User: The target is a transposase family protein from Terriglobia, possibly just one domain of it.

Target sequence: MCKNELTKLLGWPGYRVYRHEIDERAKTLKLWIRRKRGNRKLIYSGCGCKLEEAHEVSERAVRDLPCMEFRTTVVVEVYRVCCPDCGIKMEKVPQLPSKAPFSKRFEDAVGQACESAAARQVALRFGLPASTVPANR

Starting minibinder sequence: GEWEGMSEEEWNEFAREYFEEYFERAERLAREKPVKSPLAQRLMEQLREFYENGFSGFPFPPEFAPPFSREQRQQALRLALLLLLILLESS

In silico complex, binder last:
């Protein structure tokens, strides 16, 4: 598999795909991503400063935009960053604006769909419990 | 009809740029070995028809239609091509 093609098609700026798993029967797709070598500037969540020194790395799994009928999970490597002024906190990642298990673009897509469709239809389309989708009348 | 947040010309240029590069690769893979995945066969047919229709409309059933923004429609096409390439190489 050409990782450069998957990286460009997935479209998380600054990140590259290094592993994938697909289950055609279960209709699930899982993609592992990490920072590209040239993407070393870490955004400290406390003050927003860009830092290059990481304290430790961990993985965070989030639901991302579906690929047709496939549910997509992205596992992203995230860093704890040591800021001399603010201490150690998780880096700020643009697609991970909160601790919720969804990418920003997934949440944006659900919100946009709710402007023109009933919550049950949106929940089915995105593979979510109906209770997690805001009602839209 | 016109795509929300994107002119027909902008959509056609985006679709041509991504489609021709990545769908051409998908067709090459499909010629090199038999396509075993029924989903991959279906995606190939749908995307071929999209190309033959001059990139008009959206190439997928309404239940898989993306949100309405230009960026979200571009993301949807990219992710469909991503799925196709993975299916073709895993078979």
């Amino acid at each position: 598999m050409c990782k450069n093609e998957l990286t460009k098609l997935l479209g998380w700026p600054g990140y590259r795909v290094y592993r994938h798993e697909i289950d055609e029967r279960a209709k699930t797709l899982k993609l592992w991503i990490r920072r590209k070598r040239g993407n070393r500037k870490l955004i400290y969540s406390g003050c927003g400063c860009k830092l290059e020194e990481a304290h430790e790395v961990s993985e965070r799994a989030v639901r991302d935009l579906p690929c047709m009928e496939f549910r997509t999970t992205v596992v992203v490597e995230v860093y704890r960053v040591c800021c001399p002024d603010c201490g150690i906190k998780m880096e700020k990642v643009p697609q991970l604006p909160s601790k919720a298990p969804f990418s920003k673009r997934f949440e944006d897509a659900v919100g946009q769909a709710c402007e023109s469709a009933a919550a049950r239809q949106v929940a089915l389309r995105f593979g979510l419990p109906a209770s997690t989708v805001p009602a839209n009348r | 009809g016109e795509w929300e947040g994107m002119s027909e010309e902008e959509w056609n240029e985006f679709a041509r740029e991504y489609f021709e590069e990545y769908f051409e690769r998908a067709e090459r893979l499909a010629r090199e070995k038999p396509v075993k995945s029924p989903l991959a066969q279906r995606l190939m047919e749908q995307l071929r028809e999209f190309y033959e229709n001059g990139f008009s409309g959206f190439p997928f059933p309404p239940e898989f239609a993306p949100p309405f923004s230009r960026e979200q429609r571009q993301q949807a096409l990219r992710l469909a091509l991503l799925l196709l390439l993975i299916l073709l190489e895993s078979s």

All structures and binding effects discussed here are computed predictions, not measurements.

In what direction, if any, would p.Gln75Glu + p.Ser90Arg in the binder move binding?

Reply: Predicted binding stays put, so the starting sequence remains the working design. Glu75 keeps glutamine's contact with target Leu65 and adds a salt bridge to target Arg105. Arg90 rests on target Ile22, which serine only grazed, and pairs with target Glu24. Complementary charges bring no evident gain here.

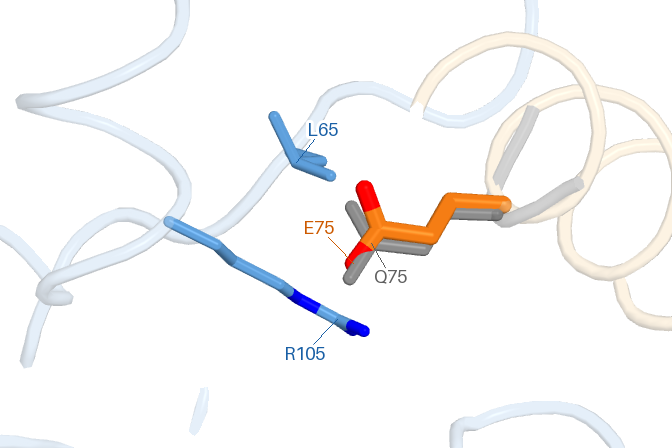
Binder p.Gln75Glu beside target Leu65 and Arg105, with the old side chain gray, the new one orange and target residues blue. Throughout, dashed lines are the polar contacts of just the one model drawn; only those that persist from model to model count as bonds in the text.

User: Is it true that p.Ala76Ile + p.Ser90Arg would leave binding unaffected?

Reply: No, predicted binding rises, and this becomes the working design. Both sit in the binder's third helix. Ile76 brushes target Leu65 and Pro66, where alanine had no steady contact, and Arg90 again lies against target Ile22. Extra nonpolar contact may help, though neither substitution is tested alone.

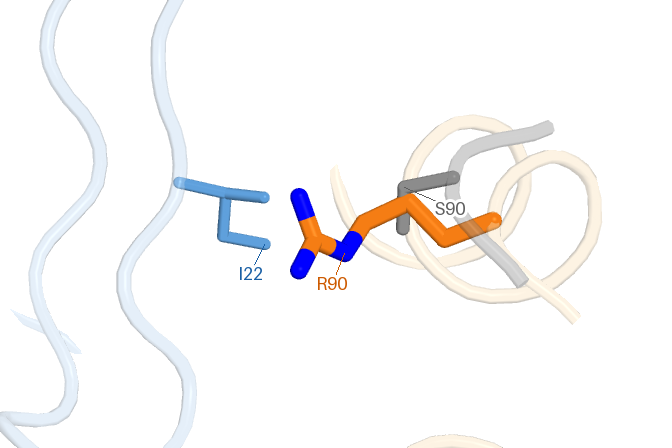
Binder p.Ser90Arg beside target Ile22.

User: Would p.Arg42Lys + p.Glu63Ala make the binder better?

Reply: Probably not; it looks unchanged and is not kept. Lys42, in the second helix, loses arginine's contact with target Met68 and salt bridge to target Glu69, suggesting these are dispensable. In the loop, Ala63 skims target Arg125, as glutamate did.

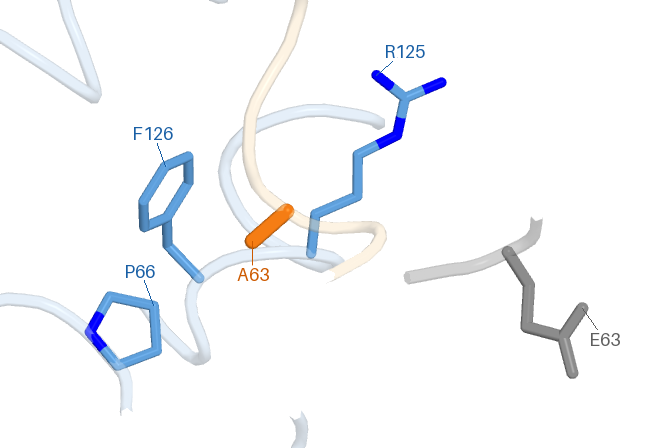
Binder p.Glu63Ala near target Pro66, Arg125 and Phe126, with the old binder overlaid on the new pose.

User: Is p.Tyr18Asp + p.Leu87His a poorer binder than the working design?

Reply: Yes, it is predicted to be poorer. Asp18, in the first helix, gives up tyrosine's packing against target Lys8 and Leu9. His87 keeps leucine's contacts with target Ile22 and Glu24, adding a hydrogen bond to the latter. Either loss of nonpolar character could be responsible.

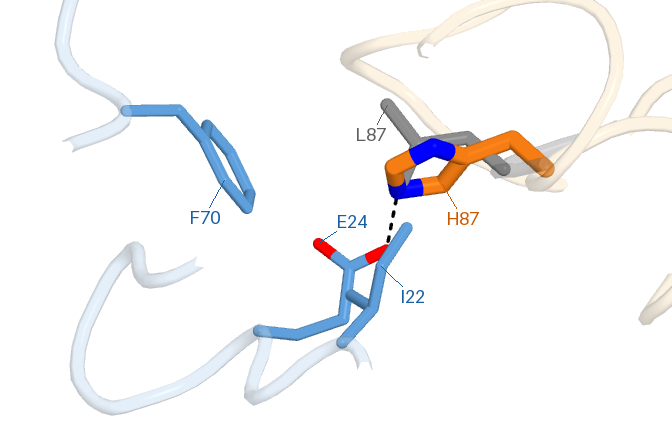
Binder p.Leu87His with target Ile22, Glu24 and Phe70.

User: Which way would p.Tyr18Asp + p.Leu85Glu move binding?

Reply: Neither way in the prediction, so the working design stands. Asp18 only grazes target Lys8, while position 85 trades target Met1 for Cys2 and Leu6, placing its new charge near target Glu5. The pose shifts, bringing binder Phe58 and Pro61 against target Met68, which may offset losing the tyrosine.

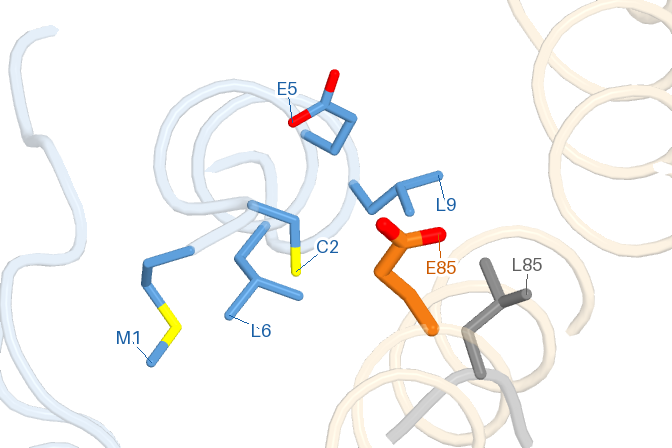
Binder p.Leu85Glu with target Met1, Cys2, Glu5, Leu6 and Leu9.

User: Would p.Ser37Asp + p.Leu85Phe leave binding unaffected?

Reply: No, modelled binding drops. Loop residue Ser37 hydrogen-bonds to target Glu24, and aspartate replaces that bond with a like charge, a plausible cost. Phe85 touches target Met1 as leucine did, but its effect cannot be separated.

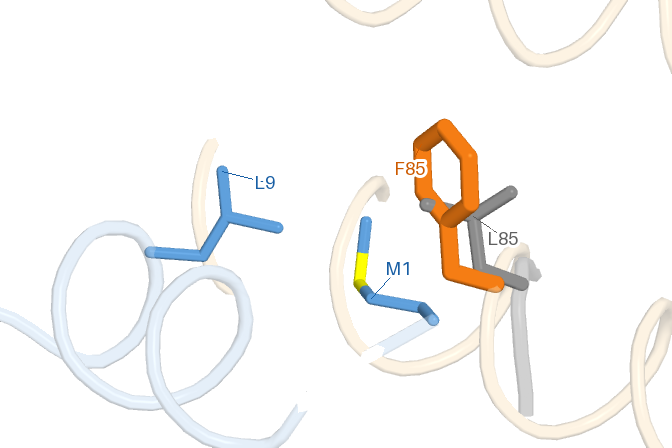
Binder p.Leu85Phe near target Met1 and Leu9.

User: Would p.Pro67Ser + p.Leu85Trp improve the binder?

Reply: Probably not; it looks worse. Ser67 retains the backbone hydrogen bond to target Gln112 and adds bonds to target Gln112 and Ser116. Trp85 leaves target Met1 and only skims Cys2, Glu5 and Leu6. A looser loop without proline, or a poorly seated tryptophan, might outweigh the new bonds.

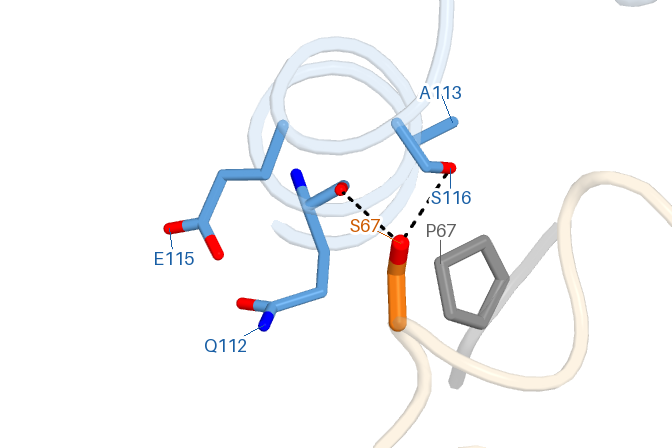
Binder p.Pro67Ser with target Gln112, Ala113, Glu115 and Ser116.

User: Does p.Glu17Ala + p.Tyr22Phe give a poorer binder?

Reply: No, a predicted equivalent, which is not adopted. Ala17 loses the salt bridge to target Lys8. Phe22 keeps tyrosine's contacts with target Glu5 and Leu9 and also reaches Lys8. The hydroxyl seems unnecessary, although opposing effects could be cancelling.

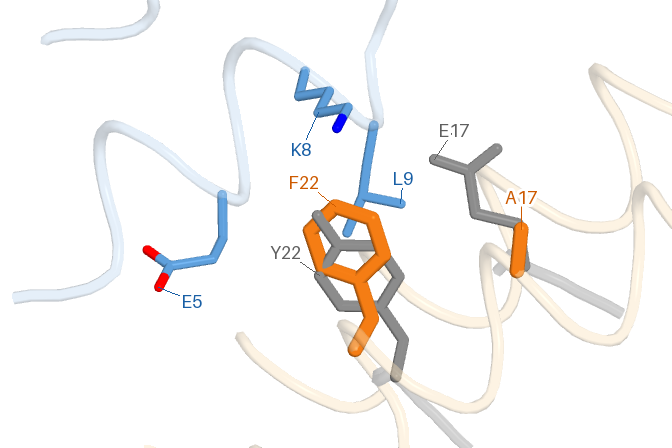
Binder p.Tyr22Phe and p.Glu17Ala beside target Glu5, Lys8 and Leu9.

User: In what direction would p.Arg42Leu + p.Glu63Met move binding?

Reply: Computed binding holds level, and the working design stays. Leu42 loses arginine's contacts with target Met68 and Glu69. Met63 settles against target Pro66, Arg125 and Phe126, where glutamate merely brushed Arg125, but the added packing yields no net benefit.

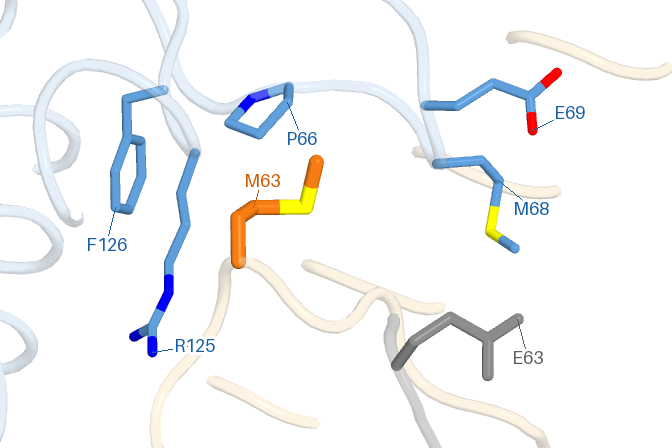
Binder p.Glu63Met with target Pro66, Met68, Glu69, Arg125 and Phe126, the old binder overlaid on the new pose.

User: Is it true that p.Tyr22Phe + p.Leu79Ile would leave binding unaffected?

Reply: No, binding is predicted to rise, and both join the working design. Phe22 again adds target Lys8 to its contacts. Ile79 keeps target Leu10 but releases Leu65, while binder Phe60 gains target Cys67. Isoleucine's branched shape may suit this nonpolar patch, but the contacts do not clearly explain the gain or divide the credit.

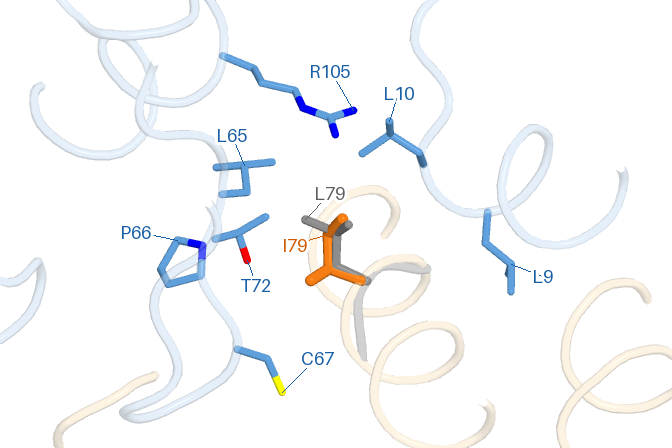
Binder p.Leu79Ile among target Leu9, Leu10, Leu65, Pro66, Cys67, Thr72 and Arg105.

User: Would p.Tyr18Asn + p.Pro61Ala make the binder better?

Reply: Probably not; the prediction is worse. Asn18 loses the ring's contacts with target Lys8 and Leu9, and Ala61 loses proline's light touch on target Met68. Uncovering Leu9 may hurt, though the shifted pose in round five tolerated losing Tyr18.

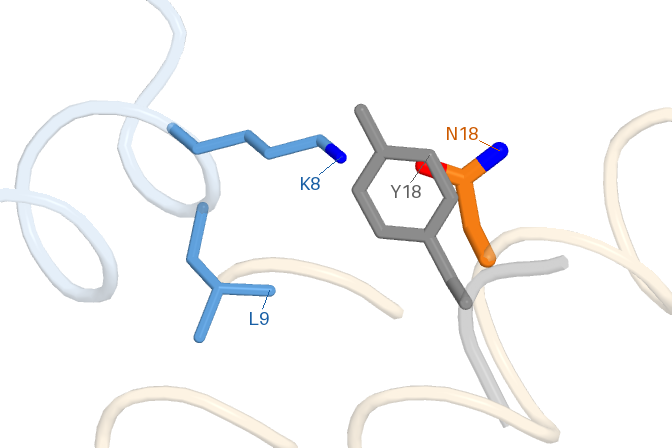
Binder p.Tyr18Asn near target Lys8 and Leu9.

User: Is p.Glu20Gln + p.Pro67Met a poorer binder?

Reply: Yes, poorer as modelled. Neither residue at 20 steadily contacts the target. Met67 keeps proline's contacts with target Gln112 and Ser116 and spreads onto Ala113 and Glu115, while binder Tyr18 disengages from target Lys8 and Leu9. As with serine, more local contact accompanies a worse result, hinting that proline's rigidity matters.

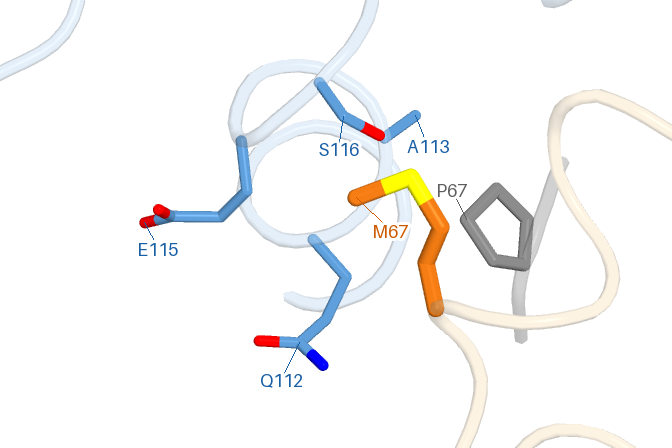
Binder p.Pro67Met with target Gln112, Ala113, Glu115 and Ser116.

User: Where would p.Glu63His + p.Leu87Glu move binding?

Reply: Downward, by prediction. His63 loses a backbone hydrogen bond that Glu63 now makes to target Arg125. Glu87 abandons leucine's packing against target Ile22 and Glu24 and puts a like charge beside Glu24. Since position 63 tolerated other substitutions, Glu87 is the likelier cause.

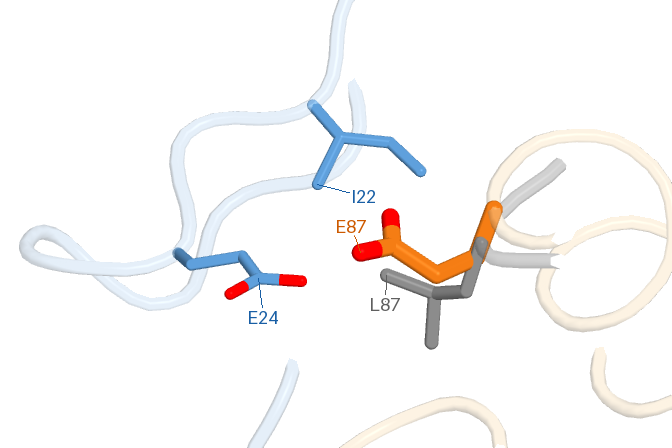
Binder p.Leu87Glu beside target Ile22 and Glu24.

User: Would p.Pro66Leu + p.Leu82Asp leave binding unaffected?

Reply: No, expected binding falls. Leu82 nestles among target Leu6, Leu9, Leu10 and Leu31; aspartate reaches only the first two and brings charge into a greasy pocket, which is probably costly. Binder Leu66 also loses proline's contact with target Ala113 and just grazes Arg125.

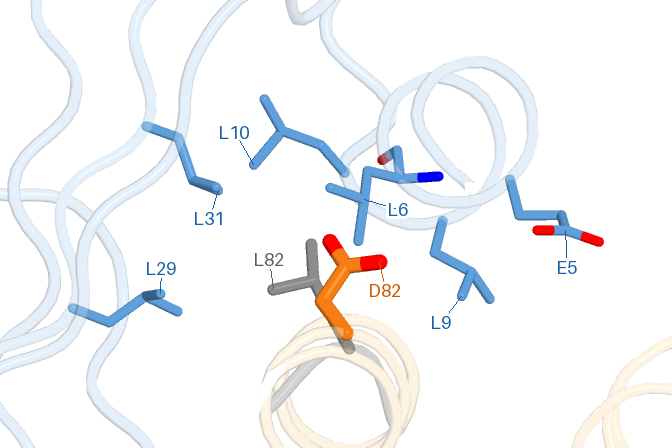
Binder p.Leu82Asp among target Glu5, Leu6, Leu9, Leu10, Leu29 and Leu31.

User: Would p.Arg25Trp + p.Gln75Glu improve the binder?

Reply: Probably not; it looks worse. Trp25 trades a salt bridge with target Glu5 for packing against target Met1 and Glu5. Glu75 stays on target Leu65 and again pairs with Arg105, but binder Arg78 now lies near that same positive charge. The lost bridge or this repulsion could contribute.

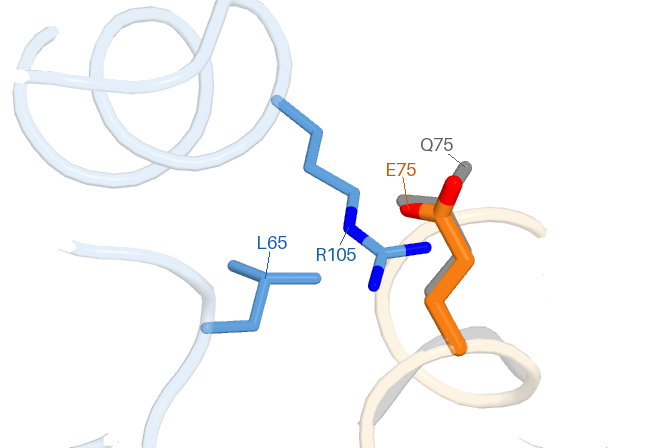
Binder p.Gln75Glu beside target Leu65 and Arg105.

User: Does p.Gln72Glu + p.Arg90Tyr give a poorer binder?

Reply: Yes, the prediction is poorer. Gln72 hydrogen-bonds to the backbone of target Asp108 and leans on Gln112; glutamate moves to target Ala109, perhaps disfavored near acidic Asp108. Tyr90 leaves target Ile22 for Met1 and His20. Either rearrangement could account for the drop.

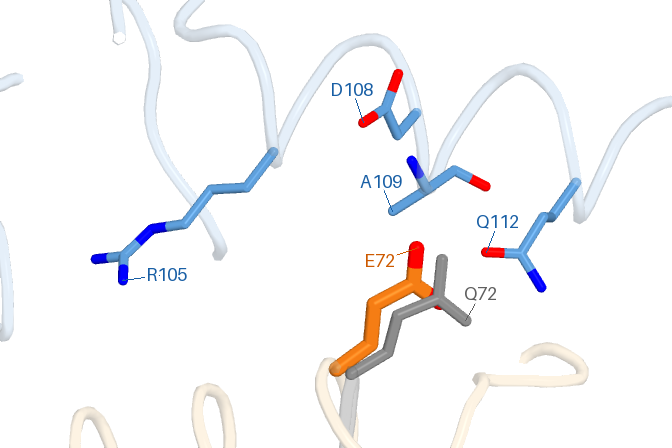
Binder p.Gln72Glu with target Arg105, Asp108, Ala109 and Gln112.

User: Which design comes out best, and what does this target want?

Reply: The working design from round ten, p.Tyr22Phe + p.Ala76Ile + p.Leu79Ile + p.Ser90Arg, is predicted to bind better than the start, with a confidently modelled interface.

Final sequence: GEWEGMSEEEWNEFAREYFEEFFERAERLAREKPVKSPLAQRLMEQLREFYENGFSGFPFPPEFAPPFSREQRQQILRIALLLLLILLERS

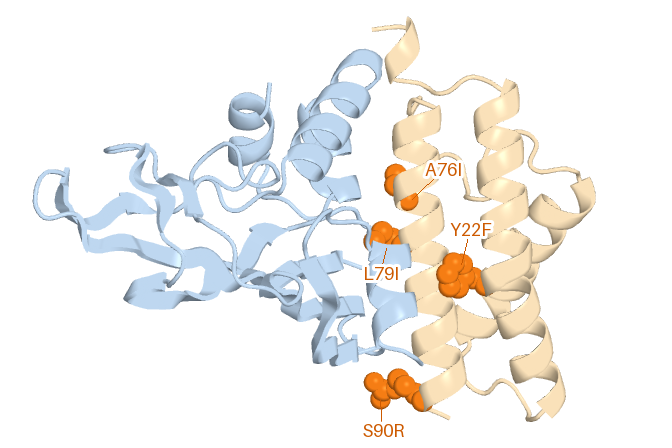
The final complex, with the target pale blue, the binder pale orange and side chains that differ from the start as orange spheres.

The predictions favor a largely nonpolar third helix: Ile76 against target Leu65, Ile79 and Leu82 at the target's leucine cluster, and Ile86, Leu87 and Arg90 along target Ile22. Binder aromatics at 18 and 22 cover target Lys8 and Leu9. Binder Leu43, Phe60 and Phe64 meet target Met68, though they were never varied. Near target Gln112, the models favor keeping binder Pro67 and neutral Gln72, while binder positions 42 and 63 look more tolerant.

They disfavor acidic residues at 37 or 87 beside target Glu24, charge at 82 and bulky aromatics at 85, although all these inferences come from paired substitutions. Extra salt bridges or hydrogen bonds are no reliable route to better predicted binding.